# Mutational analysis of a minibinder against dephospho-CoA kinase

The target surface considered here consists of several strand segments and a short connecting loop on dephospho-CoA kinase from Cytophagales. It mixes aliphatic side chains with lysine, arginine, serine and threonine. The binder is a helical miniprotein of 70 residues. All structures and outcomes below are model predictions, not experimental results.

Target sequence: MELLNEIAHISGKSGLFRVLKPTRTGVIVETLDALKQKSVVSGQTRISVLKDISLYLDDHQDSTLPLGDLFQLIHSVCQGSLNIEPKKASDAELFGLLASIVPNYDSDRVYASDIKKILSWYLILVTNTPDMFQTAPAAEEPKAEKVVKAPKAAKEVKEATEEKAAKAPKKAKATK

Starting binder sequence: QSFNRRYEAIQSDPELQKMFNEMVDRVLEWEKNGGYDEKELREMYERFKKYAEKKGQPEVAELFYDLFLQ

In silico complex, binder last:
Amino acid sequence: MELLNEIAHISGKSGLFRVLKPTRTGVIVETLDALKQKSVVSGQTRISVLKDISLYLDDHQDSTLPLGDLFQLIHSVCQGSLNIEPKKASDAELFGLLASIVPNYDSDRVYASDIKKILSWYLILVTNTPDMFQTAPAAEEPKAEKVVKAPKAAKEVKEATEEKAAKAPKKAKATK
Amino acid sequence: QSFNRRYEAIQSDPELQKMFNEMVDRVLEWEKNGGYDEKELREMYERFKKYAEKKGQPEVAELFYDLFLQ
């Protein structure tokens, strides 16, 4: 999604931001909410553009699912309304929801905190950039569209998530 | 660092935040449309600087100058 070129997460700050202008001394950003508050973050601040973030998949080739495609999959299943609150959900609820959407995600490298962030970001995007969800791309889903609901590792997924070692998504910058 | 502290001062004062938003919006509009008006920008900066000095935060005005007026 081209919109995700300019939308970023900023380390230490909640929510999402639109990157407006890189400058010599910092980056001008705007909150992705109704207030659209402009500010500047220093060049030393870690900024992660969502276009460059991906979800690890469980296969031999270390494949990843771009976050934009993941948001489209979430939307195709949930249509803007999650049955759980990401901030209050148990780890089991978070992993169960993700598994229902992306059954082949890498449970060893994807942590509950990552899912919590992704779901929270999804809700922000639905509210503030609904246009990204109006495109009907031809089946941008992984090849595992024909998902069998028989998760052979359902209990293992729950236990594996307790280790909680964060793996950094790649960061990037938004430009438009 | 002092850079981040200055932005915290802007966020804590709604009037500073409003003036900062306005100046940023105007500069971005001029970059997009090509109608740069240095006189208007310096007038906006002087109002911003005067208010920031009144609040005891002159370093906040320096940040805007460094970003756009150099």

Each step mutates the parent, meaning the best design so far, and is compared with it. Mutations always refer to the binder and are carried forward only where stated.

## The binder's helices

Step 1 combines L28A in helix 2 with L67I in helix 4. The starting design has no reliable placement on the target, so neither leucine has assignable contacts. The mutant is classified as affinity-reducing in the prediction. It also lacks a reliable placement, so contacts cannot explain the decline.

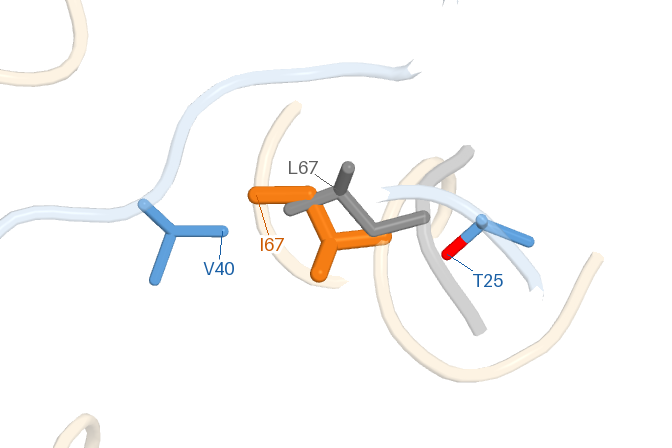
L67I near target T25 and V40, with the designs superposed, the old side chain gray, the new one orange and target residues blue. Throughout, dashed lines are the polar contacts of just the one model drawn; the text follows the consensus of the predictions, so the two can differ.

Step 2 introduces Q17G in helix 2 and L67M and F68L in helix 4, again at positions without defined partners. Binding is expected to decrease relative to the parent. The pose remains uncertain. Glycine may destabilize its helix, but its effect is not isolated.

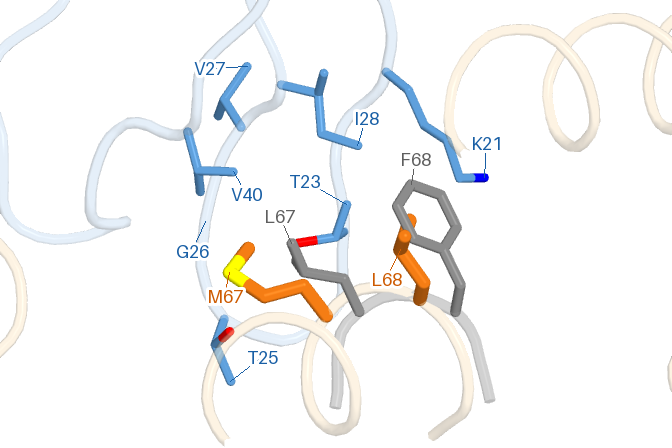
L67M and F68L with target K21, T23, I28 and V40 among the residues drawn.

Step 3 makes N4Q in helix 1, F20W in helix 2 and Q70Y at the C-terminus, enlarging three residues whose contacts are unknown. Of the two designs, the parent is predicted to bind better. The added bulk yields no dependable pose from which to infer a cause.

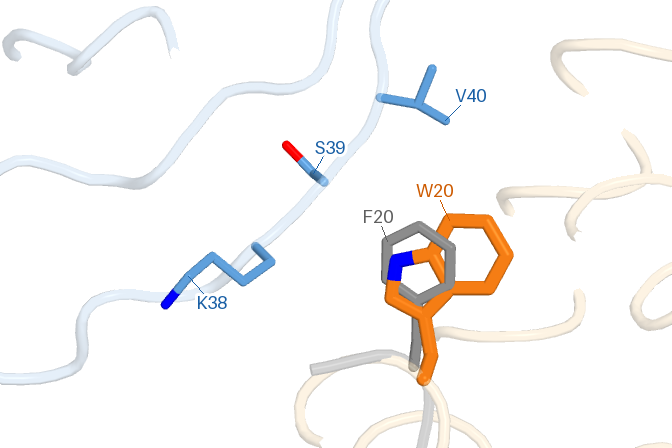
F20W beside target K38, S39 and V40.

Step 4 applies F3Y in helix 1, E31L in helix 2 and L67K in helix 4 to the same unplaced parent. The variant's modelled grip loosens. Its placement is also unresolved, and the added hydroxyl cannot be judged apart from the two charge changes.

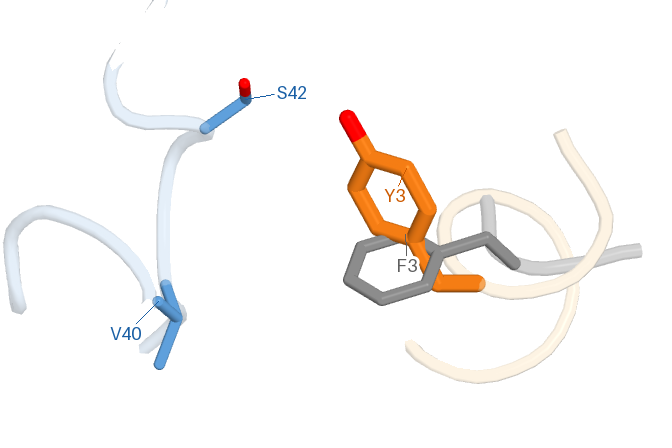
F3Y near target V40 and S42, with the designs superposed.

Step 5 makes N21L alone, replacing a helix 2 asparagine with no assignable partner. The prediction classifies this mutant as strongly affinity-enhancing, and N21L is carried forward. The binder now adopts a defined pose, although L21 itself only grazes target K38. So light a contact hardly explains the gain. Leucine favors helices more than asparagine does, and may steady helix 2 while making its surface more hydrophobic.

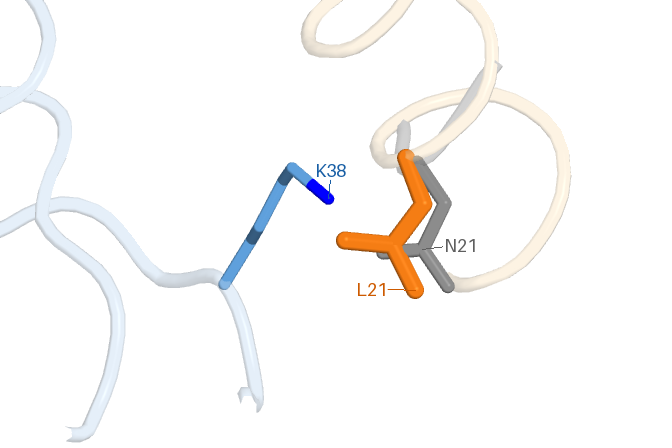
N21L beside target K38, with the designs superposed.

## Contacts along the target's strands

Step 6 makes F3L in helix 1, where the phenylalanine lies against target V40, V41 and S42. Binding is expected to fall sharply relative to the parent. The variant can no longer be placed reliably. Since leucine is also hydrophobic, this stretch of strand probably needs the breadth and flat shape of the ring.

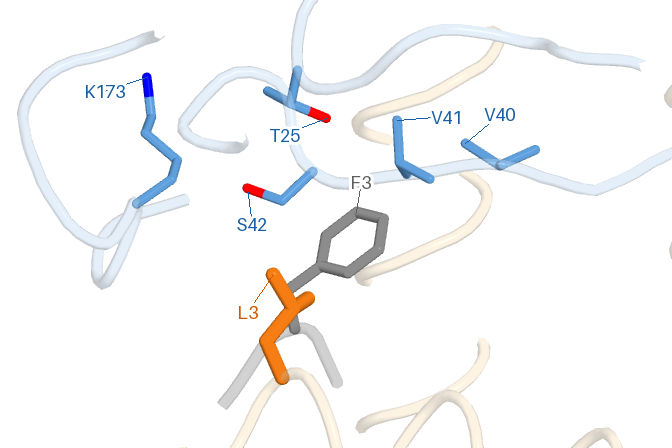
F3L with target residues including V40, V41 and S42, with the designs superposed.

Step 7 pairs V27M with D66N. Binder V27, in helix 2, rests against target K21, while D66, in helix 4, forms a backbone hydrogen bond to target T25. The better predicted binder of the two is the parent. M27 only brushes target K21, and N66 contacts target T25 without the hydrogen bond. Binder E31 also loses its packing against target K21, and binder L67 its backbone bond to target T23. Disruption at either the strand or the loop could account for the decline.

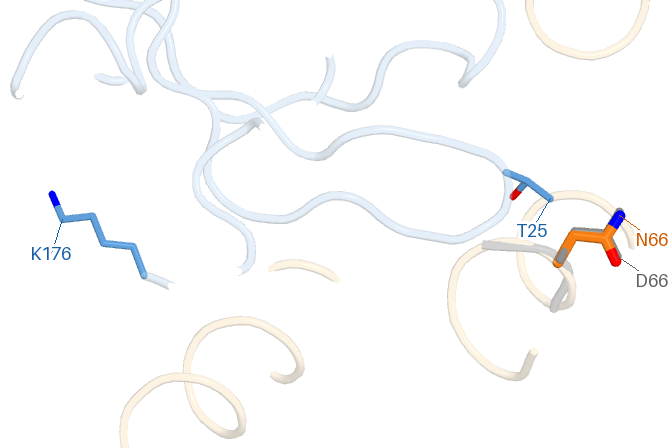
D66N with target T25 and K176.

Step 8 makes E31Q, neutralizing a helix 2 glutamate that lies along target K21 and forms a salt bridge with it. The computed grip neither tightens nor loosens appreciably, and the parent is retained. Q31 keeps the packing and exchanges the salt bridge for a hydrogen bond to the backbone of target L20. Elsewhere, binder D66 gains contact with target T25, and binder L67 loses its bond to target T23. These exchanges appear to balance, suggesting that the charge at position 31 is dispensable.

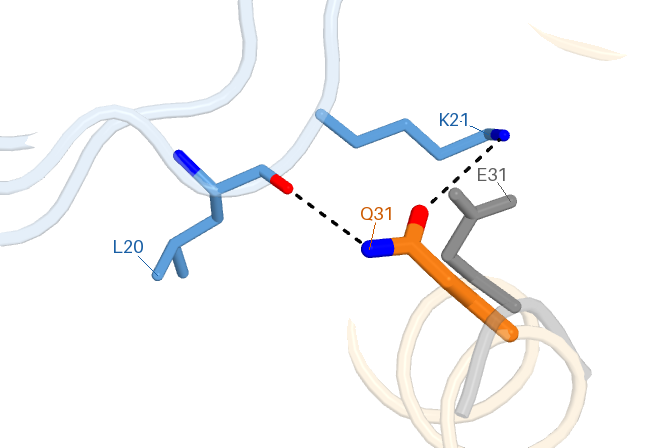
E31Q beside target L20 and K21.

Step 9 combines Y7F, L21N and P58E. Binder Y7, in helix 1, hydrogen-bonds to the backbone of target V40, L21 grazes target K38, and P58, in helix 4, has no persistent partner. The mutant is predicted to be strongly affinity-reducing. F7 contacts target S39 but has no hydroxyl to make the former bond. Binder N21 and Q17 bond to the backbone of target K38, N21 also packs there, and binder F20 meets target K38 and S39. Meanwhile, binder L28 leaves target I28 and K38, and D66 loses its bond to target T25. The new contacts apparently fail to compensate, and reversing the step 5 mutation probably contributes.

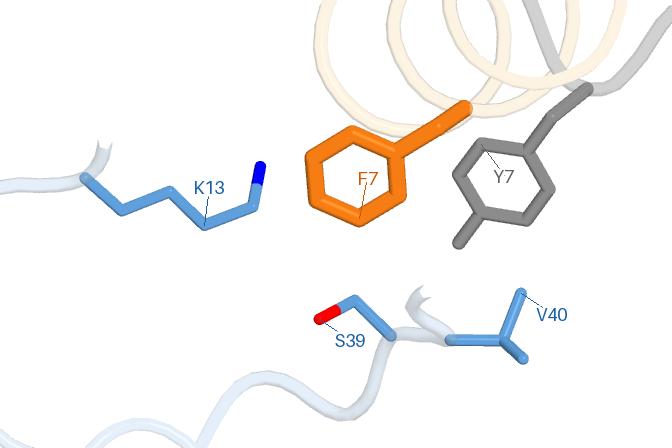
Y7F with target K13, S39 and V40.

## The target's loop and its flanks

Step 10 joins V27A, at the valine resting on target K21, with L69Y, at a tail residue that lightly touches target R24. Binding is expected to decrease greatly relative to the parent. No dependable pose remains. Alanine may be too short to support the lysine's aliphatic stem, though the tyrosine could equally be responsible.

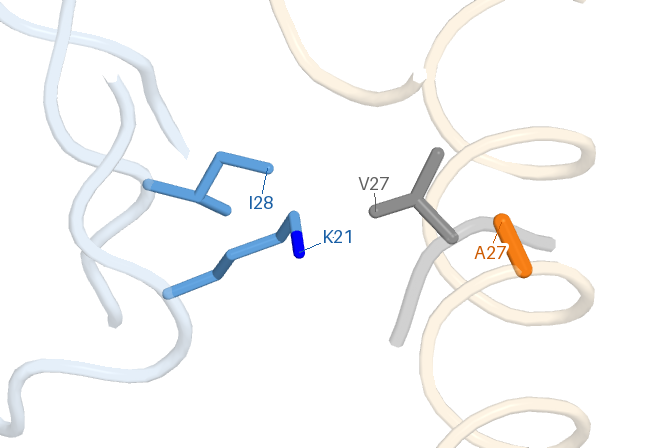
V27A beside target K21 and I28.

Step 11 combines F3Y and F68R. Binder F3 covers target V40 through S42, whereas F68 makes only marginal contact with target I28. The parent is by far the better predicted binder. The variant's placement is uncertain. A hydroxyl or a charge near these aliphatic residues could be costly to bury, but the two effects are not separated.

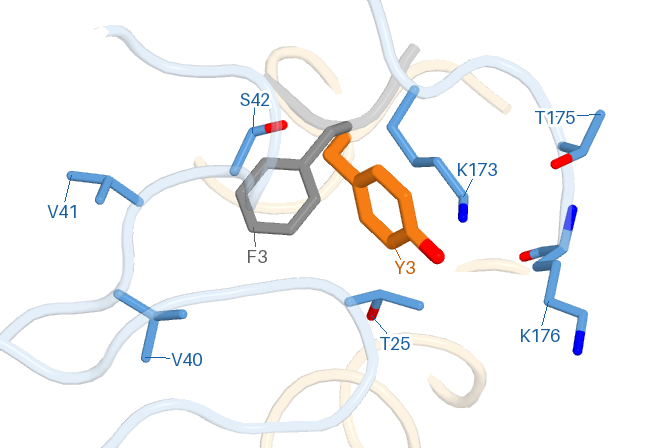
F3Y with target residues including T25, V40, V41 and S42, with the designs superposed.

Step 12 introduces R5E in helix 1, Q57L in a loop and L67F in helix 4. Only L67 engages the target consistently, through a backbone hydrogen bond to target T23 and packing against target V40. The modelled grip tightens, and all three mutations are carried forward. The pose shifts, and F67 spreads across target T23, T25, G26, V27, I28 and V40, while E5 and L57 still lack lasting contacts. The ring plausibly fills the space between loop and strands better than leucine, although the other mutations may contribute indirectly.

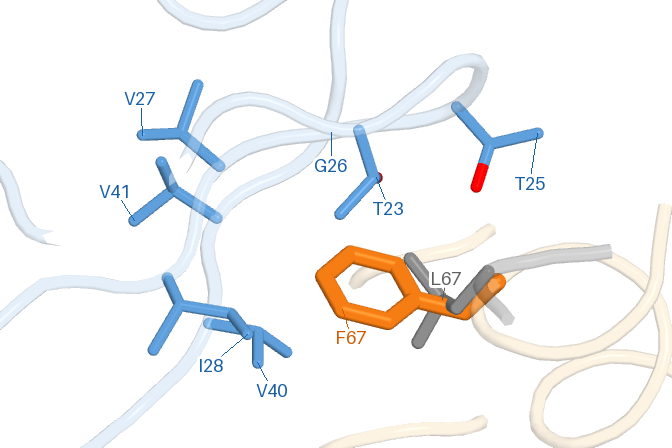
L67F with target residues including T23, G26, I28 and V40.

Step 13 pairs Q17N in helix 2 with L69F in the tail. Neither original residue has a stable target contact in this parent. The mutant's predicted classification is affinity-enhancing, and both mutations are kept. F69 forms a backbone hydrogen bond to target R24, and binder F67 gains one to target T23 while giving up contact with target T25. N17 remains without a steady partner. Better alignment of the binder's main chain with the loop is a likely explanation, but neither mutation can be credited alone.

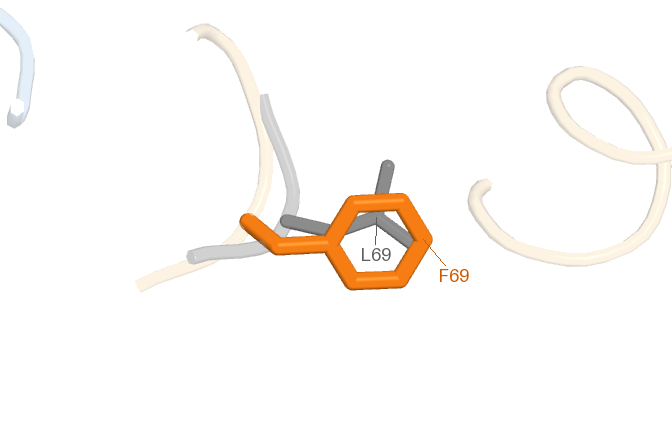
L69F, with no target residue near enough to be drawn.

Step 14 combines Y7F, D13N and D66Y. Binder Y7 lies on target S39 and V40 and bonds to the V40 backbone, while D13 sits in a loop without a regular partner. Binder D66 makes backbone hydrogen bonds to target R24 and T25 and a salt bridge with R24. Binding is expected to drop steeply relative to the parent. The pose becomes unreliable, plausibly because the tyrosine hydroxyl and the aspartate charge, which secure different parts of the site, are removed together.

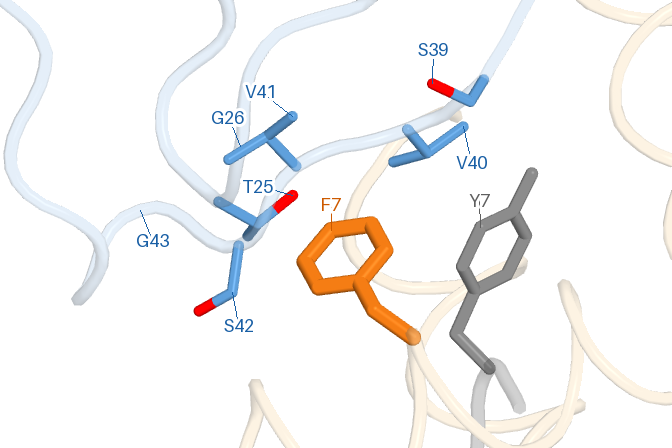
Y7F with target residues including S39, V40, V41 and S42.

## The face around target I28 and K38

Step 15 makes L21Q alone, at a leucine that now sits against target K38. Of the two designs, the parent is the better predicted binder. Q21 retains only a glancing contact with that lysine. Together with step 5, this suggests that leucine suits the position better than an amide, perhaps through both helix stability and contact with the lysine's nonpolar stem.

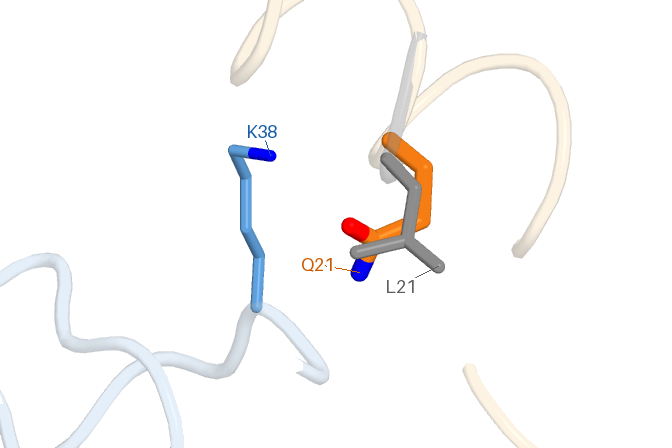
L21Q beside target K38.

Step 16 combines N4E with L21Q. Binder N4 skims target S42, and L21 rests on target K38. The variant's predicted grip loosens. E4 only brushes target S42 and T45, Q21 again grazes target K38, and binder Y7 loses contact with target S39. L21Q may suffice to explain the decline, which the glutamate does not reverse.

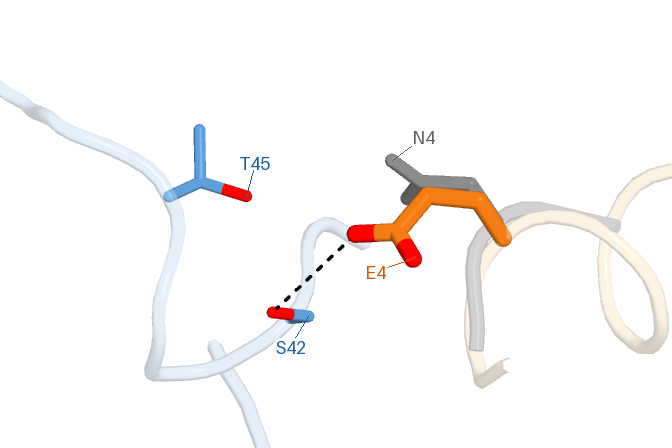
N4E near target S42 and T45.

Step 17 pairs V24W with Q70D. Binder V24, in helix 2, packs against target I28, and the terminal Q70 makes slight contact with target R24. The mutant is classified as strongly affinity-reducing in the prediction. It has no reliable pose. Tryptophan may be too bulky for a space that accommodates valine, although the aspartate is not tested separately.

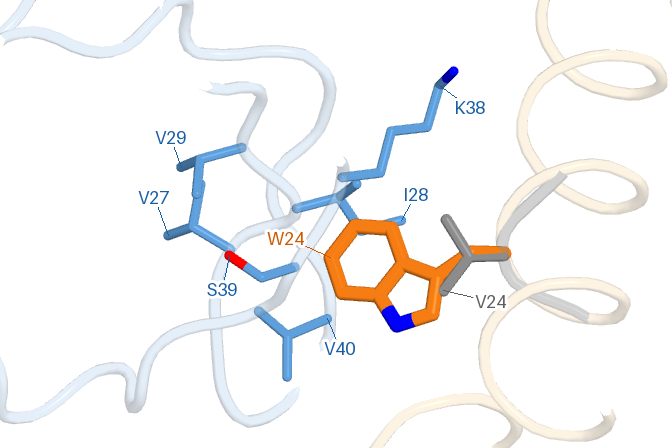
V24W with target residues including I28, K38 and V40, with the designs superposed.

## The interface as a whole

The best design is the step 13 variant, which carries R5E, Q17N, N21L, Q57L, L67F and L69F. It is predicted to bind far better than the starting design, and its interface is modelled with confidence.

Final binder sequence: QSFNERYEAIQSDPELNKMFLEMVDRVLEWEKNGGYDEKELREMYERFKKYAEKKGLPEVAELFYDFFFQ

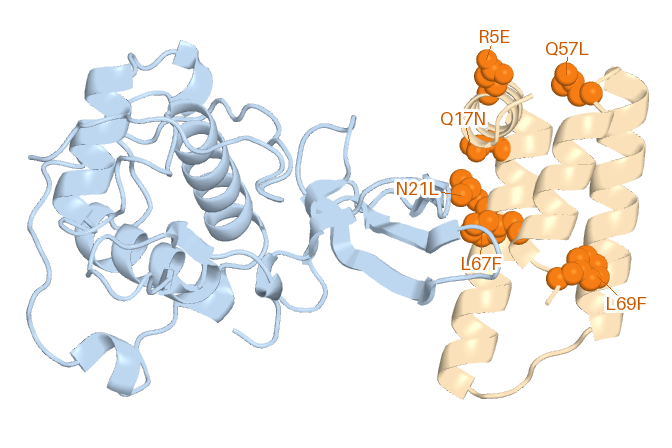
The final complex, with the target pale blue, the binder pale orange and side chains that differ from the start shown as orange spheres.

The predictions favor a binder that covers target I28 and V40 with closely fitted hydrophobic side chains. From helix 1, F3 lays its ring across target V40 through S42, and Y7 adds both packing and a hydrogen bond to the V40 backbone. From helix 2, F20 meets target V40, V24 meets target I28, and L28 spans target L20, K21, I28 and K38. From helix 4, the aromatic F67 reaches between the loop and the strands.

Around this center, the favored design meets each of the two target lysines with both nonpolar and acidic partners: binder L21 and D25 for target K38, and binder V27 and E31 for target K21. Glutamine serves about equally well at position 31. The target loop from T23 to T25 is held by backbone hydrogen bonds from binder D66, F67 and F69, with D66 also pairing with the charge of target R24.

The clearest predicted preferences, supported by single mutations, are phenylalanine over leucine at binder position 3 and leucine over asparagine or glutamine at position 21. Combined mutations argue more tentatively against removing the Y7 hydroxyl or the D66 charge, enlarging binder V24, resizing binder V27, or placing a positive charge at position 67 or 68.